The target is a bacterial DUF4352 domain-containing protein: MRAAVTGGLFTVDLRYRNPTKDGVSVSIPVDHVSVIDDATARRYGAVKDQTGQFMAAPLENSVKADRVHAYVSPDKTQIFWFKFPAPPPGAQTVSIMLPDVAPFDGVRVQR

The starting binder is a nanobody of 113 residues, numbered sequentially rather than by an antibody scheme: DVQLQASGGGSVQAGGSLRLSCVASQNIDRFDTMGWYRQVPGSQRERVALIFYDIPFYAGSVEGRFTISRDNAKNSIYLQMNNLKPEDSAVYYCRAYDSDFYWGQGTQVTVSS

A model of the two together, with the target as the first chain:
């Protein structure tokens, strides 16, 4: 996992590796992914661009495009990324909340 | 501020190819994400392709037909469009992801049957 401020946005990228011999579909509703500034407990949702789509990828092929979705072939790694408002300059760590998994706590904000 | 100049549009028959270019006024290596959007008159702009560092992501409607690429040395991104269809007709815009969203000028692509 990587979490960095780039171009004034905070990007979280997740790396899913499929170690099995079977293909796996991974689907994550973007509005269920959030960043919590560990110092203030302030919660941030993923940002949308001017077209109303989440700044996240790979978005599912649908009209709403409200999930990231990918089929991950055996032995392949898929990158999922999400952009958030940049945490304040004093924020050193964040917690990353995802559906159906334990949070990623104490994630360093790379600047 | 970075300024983006899109070019390479034109008219082509269905099944044809075009290559779009987008040149930035300054170094693009500071942007982790850049991409292409398109707009048909009366509709909202839609995402066509993004490149995250060197990893491409495509809209389903263009996957397998379009290829985005990035050349930091030339401060440019490109969109190779193959097997063009009439529904690909639009004004194409390039973009760099920043806290201030930048739209460059668009380039018209027209695909006739």
């Amino acid at each position: 996992m990587r979490a960095a401020v780039t171009g004034g946005l905070f990007t979280v990228d997740l790396r899913y590796r499929n170690p099995t011999k079977d293909g796996v579909s991974v689907s994550i509703p973007v509005d269920h992914v959030s960043v919590i500034d560990d110092a203030t407990a302030r919660r941030y949702g993923a940002v949308k661009d001017q077209t109303g789509q989440f700044m996240a990828a790979p978005l599912e092929n649908s009209v709403k495009a409200d999930r990231v979705h990918a089929y991950v072939s055996p032995d392949k790694t898929q990158i999922f990324w999400f952009k958030f408002p940049a945490p304040p300059p004093g924020a050193q760590t964040v917690s990353i909340m995802l559906p159906d998994v334990a949070p990623f706590d104490g994630v360093r904000v790379q600047r | 501020d970075v300024q983006l100049q899109a070019s390479g549009g034109g008219s082509v028959q269905a099944g044809g190819s075009l290559r779009l270019s987008c040149v930035a006024s300054q170094n693009i290596d500071r942007f982790d994400t850049m991409g292409w959007y398109r707009q048909v008159p009366g509709s909202q702009r839609e995402r066509v392709a993004l490149i995250f560092y060197d990893i491409p992501f495509y809209a389903g409607s263009v996957e397998g037909r379009f290829t985005i690429s990035r050349d930091n040395a030339k401060n440019s991104i490109y969109l190779q469009m193959n097997n063009l269809k009439p529904e690909d007709s639009a004004v194409y815009y390039c973009r760099a992801y920043d806290s201030d969203f930048y739209w460059g000028q668009g380039t018209q692509v027209t695909v006739s049957s």

The site spans the target's strand residues Arg2, Thr6, Thr11, Asp13, Trp81 and Lys83, with loops at Gly7–Gly8 and Asp49–Leu59. All three binder CDRs and several framework residues reach it. Every structure here is a model, and every effect on binding is computed from it rather than measured. Each mutant is made from the working design, the best so far, and compared with it.

## Leu50Phe

With Leu50Phe in place, the binder is predicted to underperform the starting design by a wide margin. The CDR2 leucine rests against the target's Trp81, whereas the mutant has no reliable pose. A rigid ring may be too bulky here.

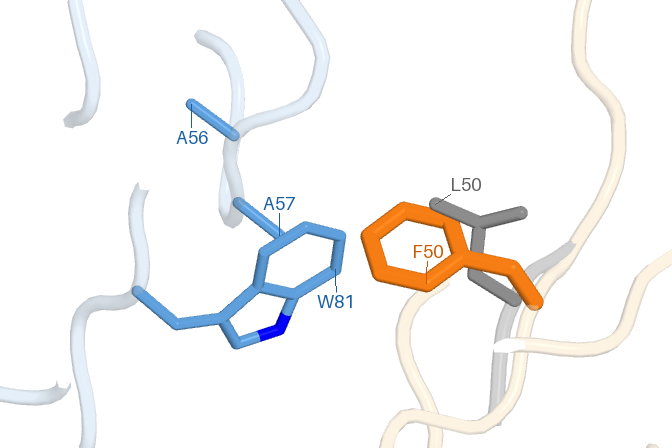
Leu50Phe overlaid on the earlier pose near target Ala56, Ala57 and Trp81, with the old side chain gray, the new one orange and target residues blue. Here and below, any dashes link polar atoms that lie close in one sampled model; the text counts only contacts that most of the models share.

## Asp32Glu

With Asp32Glu, the modelled binder grips the target far worse. In CDR1, Asp32 touches target Thr6, hydrogen-bonds to Thr11 and forms a salt bridge with Lys83. Glutamate keeps the charge but yields no dependable pose, suggesting that side-chain length matters.

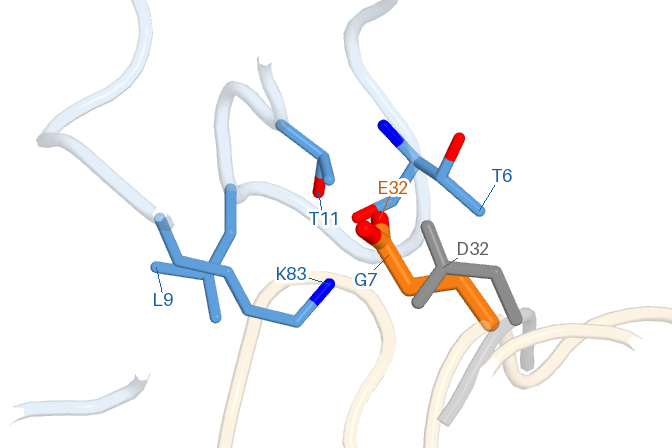
Asp32Glu overlaid on the earlier pose near target Thr6, Thr11 and Lys83.

## Thr33Ala

If Thr33Ala is introduced, the target is expected to find the binder a much looser partner. This CDR1 threonine lies against target Trp81 and Lys83, hydrogen-bonding to the latter. Alanine gives up both bulk and hydroxyl, and the pose becomes uncertain.

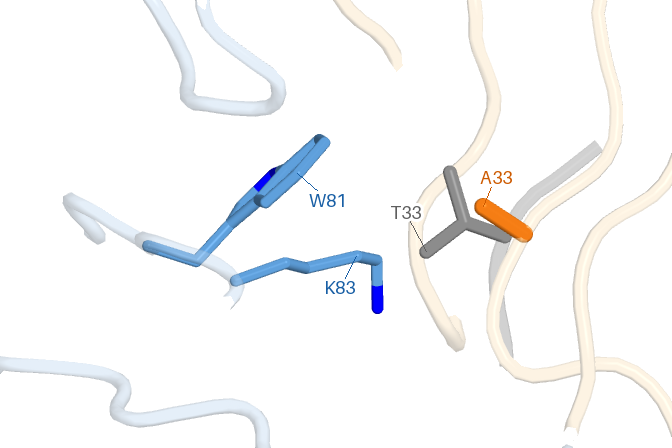
Thr33Ala overlaid on the earlier pose near target Trp81 and Lys83.

## Phe101Tyr

When Phe101Tyr is present, the binder's predicted hold loosens. The CDR3 phenylalanine meets target Gln50 and Met55. Tyrosine keeps the Met55 contact but trades packing on Gln50 for a backbone hydrogen bond, apparently a poor exchange.

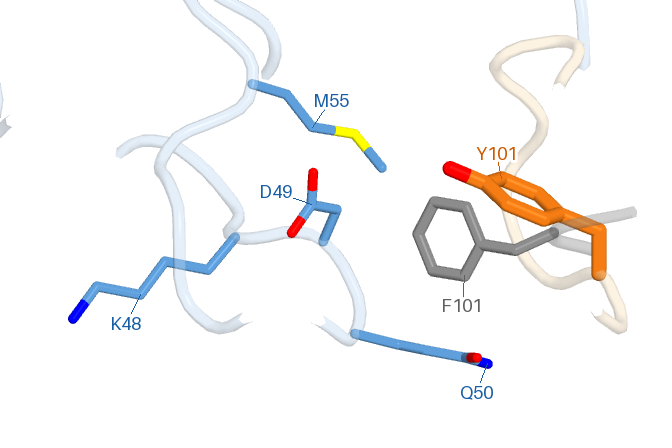
Phe101Tyr near target Asp49, Gln50 and Met55.

## Leu50Lys and Ser99Asn

Under Leu50Lys and Ser99Asn, computed affinity falls sharply. Leu50 adjoins target Trp81, while Ser99 in CDR3 touches Gly8 and bonds backbone to backbone with Gly7. The mutant cannot be placed confidently. A charge beside the tryptophan could be costly, but either mutation may be responsible.

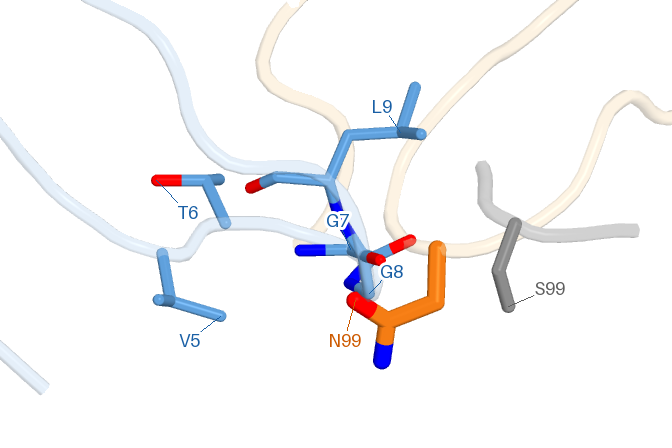
Ser99Asn overlaid on the earlier pose near target Gly7, Gly8 and Leu9.

## Asp98Asn and Phe101Tyr

With Asp98Asn and Phe101Tyr in place, the binder is predicted to fall far short of the working design. Asp98 in CDR3 sits against target Gly7. Phe101Tyr alone retains a pose and this pair does not, so neutralizing Asp98 probably adds harm, though the contacts do not show why.

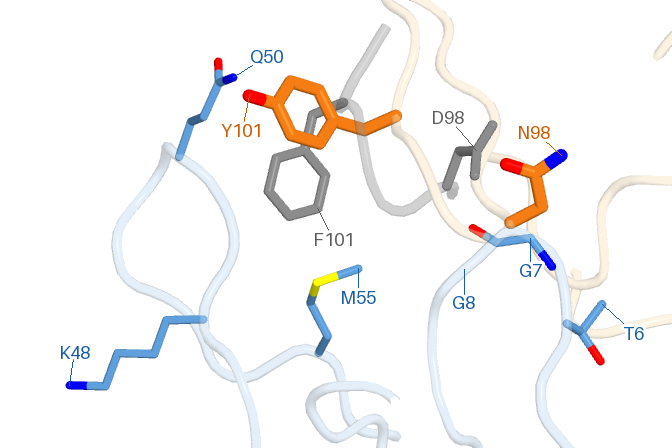
Asp98Asn and Phe101Tyr overlaid on the earlier pose near target Gly7, Gln50 and Met55.

## Phe52Leu

With Phe52Leu, the modelled grip is much weaker. The CDR2 ring spans target Thr11, Asp13 and Trp81, while leucine reaches only Trp81. Covering these strands seems to take a broad, flat side chain.

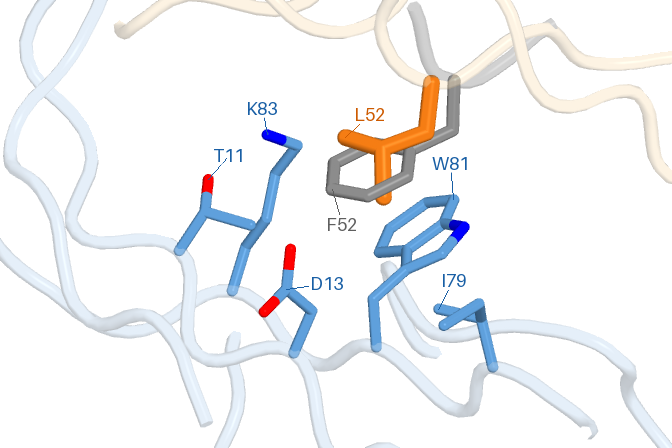
Phe52Leu near target Thr11, Asp13 and Trp81.

## Asp32Asn and Ser99Gly

If Asp32Asn and Ser99Gly are built in, the target is expected to gain a far looser partner. Asparagine cannot form the salt bridge to target Lys83, and glycine may make the backbone beside target Gly7 more flexible. No trustworthy pose emerges, and the two effects cannot be separated.

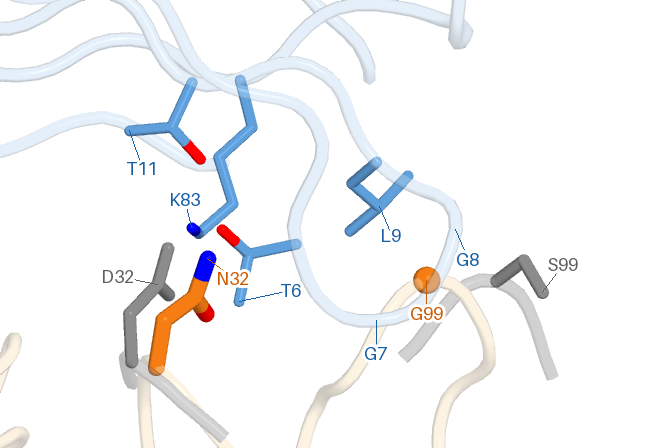
Asp32Asn and Ser99Gly overlaid on the earlier pose near target Gly7, Thr11 and Lys83.

## Tyr53Phe

When Tyr53Phe is present, the predicted hold loosens greatly. The CDR2 tyrosine leans on target Arg2, but phenylalanine makes no persistent contact. In this setting, the hydroxyl may help keep the ring beside the arginine.

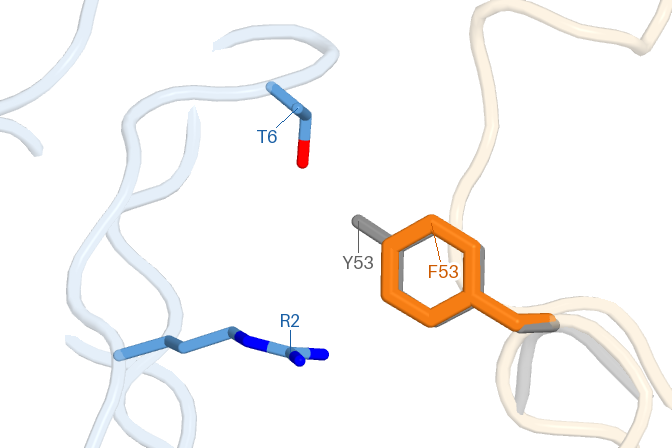
Tyr53Phe near target Arg2 and Thr6.

## Leu50Val and Tyr53Val

Under Leu50Val and Tyr53Val, computed affinity is greatly diminished. The shorter side chains may fail to reach target Trp81 and Arg2, respectively. The pose is too uncertain to confirm this, and neither mutation is tested alone.

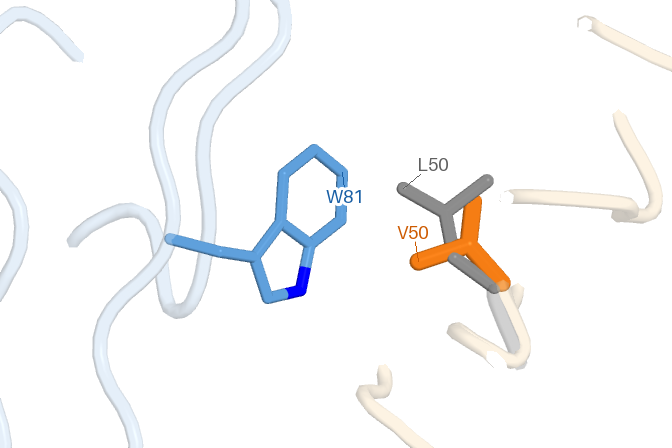
Leu50Val overlaid on the earlier pose near target Trp81.

## Phe52Tyr

With Phe52Tyr in place, the binder is predicted to outperform the working design. Tyrosine preserves the ring's contacts with target Thr11, Asp13 and Trp81 and adds a hydrogen bond to Asp13. The carboxylate is a natural acceptor for a hydroxyl, which likely explains the gain. This mutant becomes the working design.

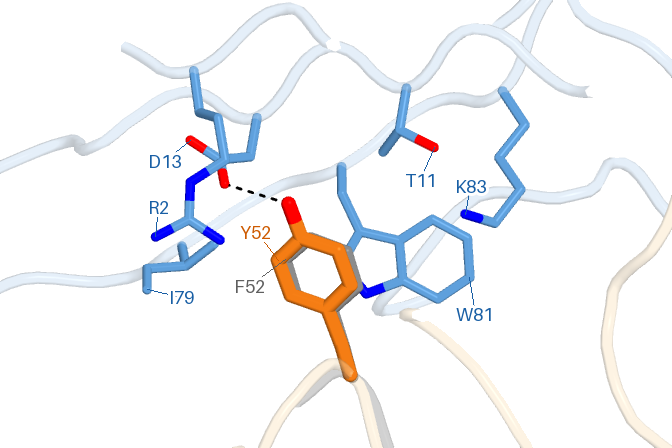
Phe52Tyr near target Thr11, Asp13 and Trp81.

## Asp32His

With Asp32His, the binder grips far worse in the model. The aspartate's links to target Thr11 and Lys83 give way to an unresolved pose. Histidine is larger and lacks the negative charge, so it probably suits the lysine poorly.

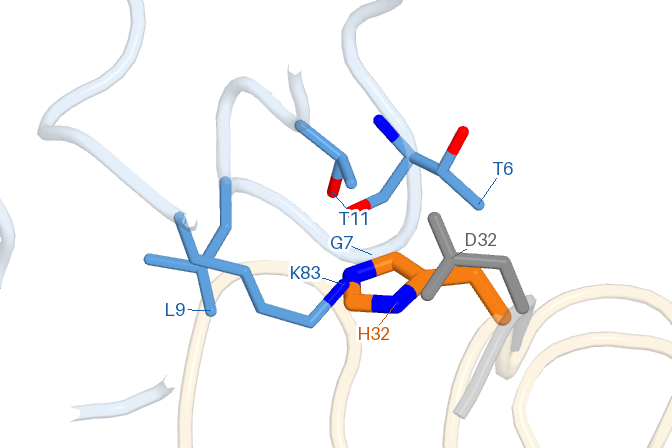
Asp32His overlaid on the earlier pose near target Thr6, Thr11 and Lys83.

## Tyr53Phe and Tyr97Phe

If Tyr53Phe and Tyr97Phe are engineered in, the target is expected to find the binder a tighter partner. Phe53 stays against target Arg2 but loses the hydrogen bond that Tyr53 makes in the working design. In CDR3, Phe97 keeps target Met55 and Lys83 while losing Trp81. Meanwhile, Arg2 gains a hydrogen bond from binder Tyr52, and packing and a salt bridge from Asp32.

Tyr53Phe alone fares badly in the starting design, so its effect may depend on Tyr52, or Phe97 may outweigh its cost. Neither mutation can be credited separately, and both are carried forward.

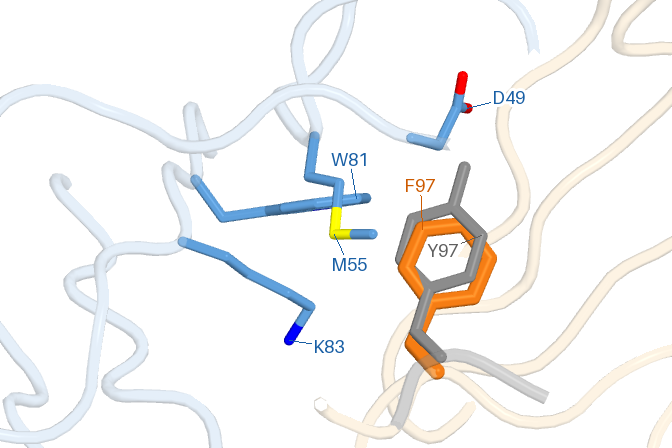
Tyr97Phe near target Met55, Trp81 and Lys83.

## Thr33Val

When Thr33Val is present, the predicted hold tightens. Valine resembles threonine in shape and keeps the packing against target Trp81 and Lys83, without the hydrogen bond. Given the alanine result, branched bulk seems to matter more than the hydroxyl.

Elsewhere, binder Arg47, Phe57 and Arg95 gain contact with target Leu59, Ile79 and Asp49, respectively. Binder Tyr37 loses Asp49 and Thr51, and Asp32 no longer packs against Arg2. Val33 joins the working design.

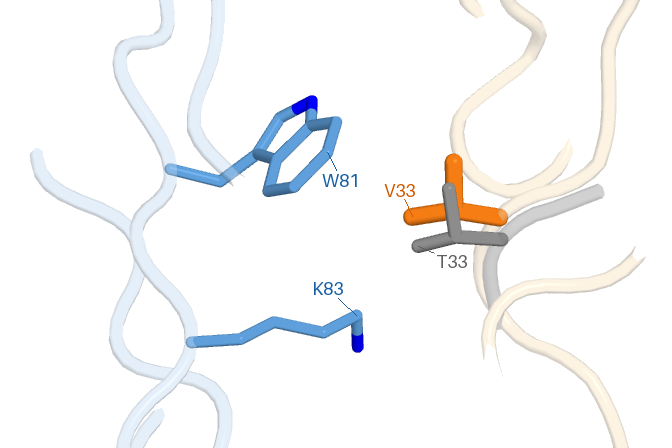
Thr33Val near target Trp81 and Lys83.

## Ile55Phe and Phe57Pro

Under Ile55Phe and Phe57Pro, computed affinity drops steeply. In CDR2, Ile55 touches target Ile79, and Phe57 covers Ala57, Pro58, Ile79 and Trp81. The mutant has no credible pose. Proline removes that ring and constrains the backbone, although added bulk at 55 could also contribute.

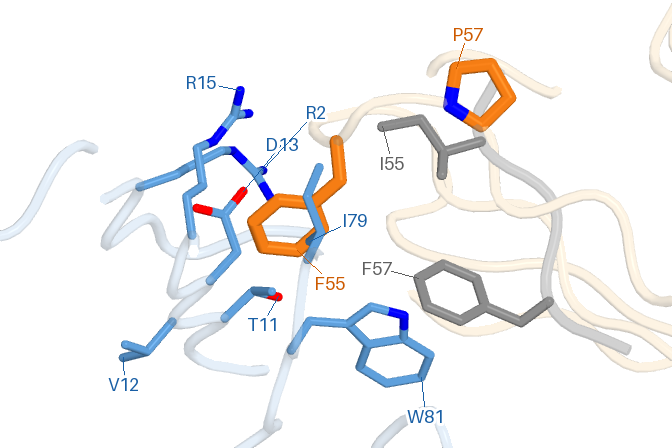
Ile55Phe and Phe57Pro overlaid on the earlier pose near target Asp13, Ile79 and Trp81.

## Val33Leu

With Val33Leu in place, the binder is predicted to trail the working design badly. Leucine still meets target Trp81 and Lys83, and binder Tyr37 regains Asp49 and Thr51. However, binder Arg47 loses Leu59 and its bond to the Ala56 backbone, and Phe57 loses Ile79. The longer side chain may shift the whole binder.

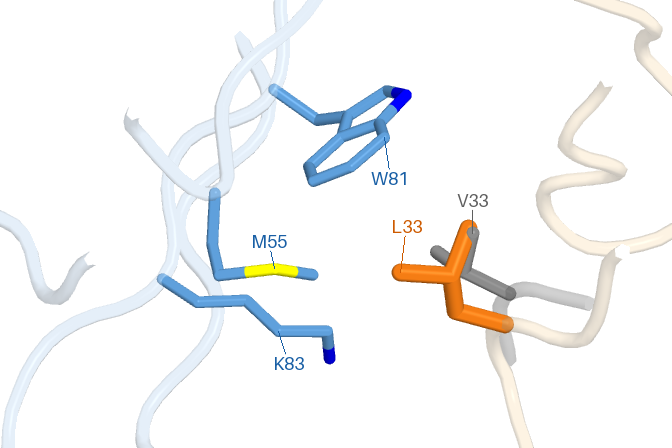
Val33Leu near target Met55, Trp81 and Lys83.

## Asp32Leu

With Asp32Leu, the modelled grip is far poorer. Asp32 now forms salt bridges with target Arg2 and Lys83 and a hydrogen bond with Thr11. Leucine can make none of these, which plausibly explains why no firm pose is found.

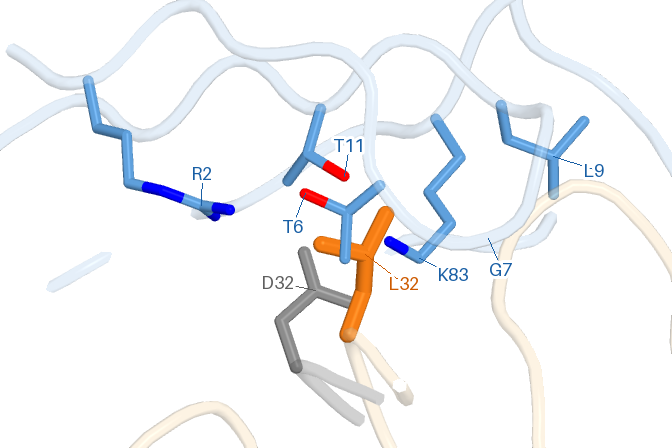
Asp32Leu overlaid on the earlier pose near target Arg2, Thr11 and Lys83.

## What the target asks of a binder

The best design carries Thr33Val, Phe52Tyr, Tyr53Phe and Tyr97Phe. It has a confidently modelled interface and is predicted to bind far better than the start.

Its sequence is: DVQLQASGGGSVQAGGSLRLSCVASQNIDRFDVMGWYRQVPGSQRERVALIYFDIPFYAGSVEGRFTISRDNAKNSIYLQMNNLKPEDSAVYYCRAFDSDFYWGQGTQVTVSS

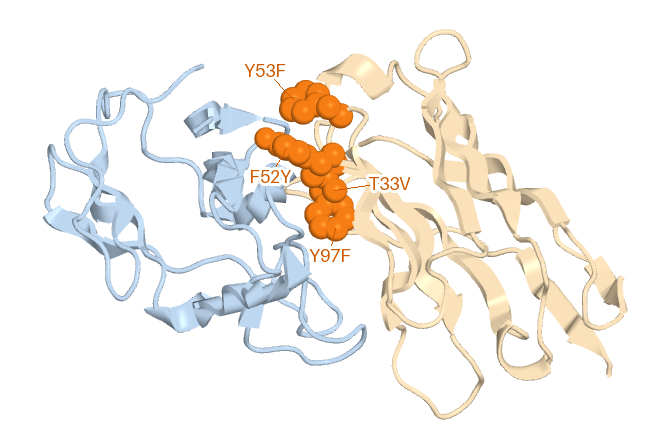
The final complex, with the target pale blue, the binder pale orange and side chains that differ from the start as orange spheres.

The predictions favor a closely fitted, largely hydrophobic surface around target Trp81: valine at binder position 33, leucine at 50, and tyrosine at 52, whose hydroxyl reaches target Asp13 and Arg2. At 32 they favor aspartate, short and negative, serving target Arg2, Thr11 and Lys83. Phenylalanines at 53 and 97 are favored as a pair alongside Tyr52, and phenylalanine is preferred to tyrosine at 101. Binder Ile55, Phe57, Asp98 and Ser99 appear worth keeping, though they change only in double mutants. Framework Arg47 bonds to the target's loop backbone, but its role is untested.

The predictions disfavor lengthening or neutralizing Asp32, making position 33 smaller or longer, putting a ring at 50 or removing the one at 52. Hydroxyls need judging site by site, since the modelled interface benefits from adding one at 52 and from replacing one with a methyl at 33.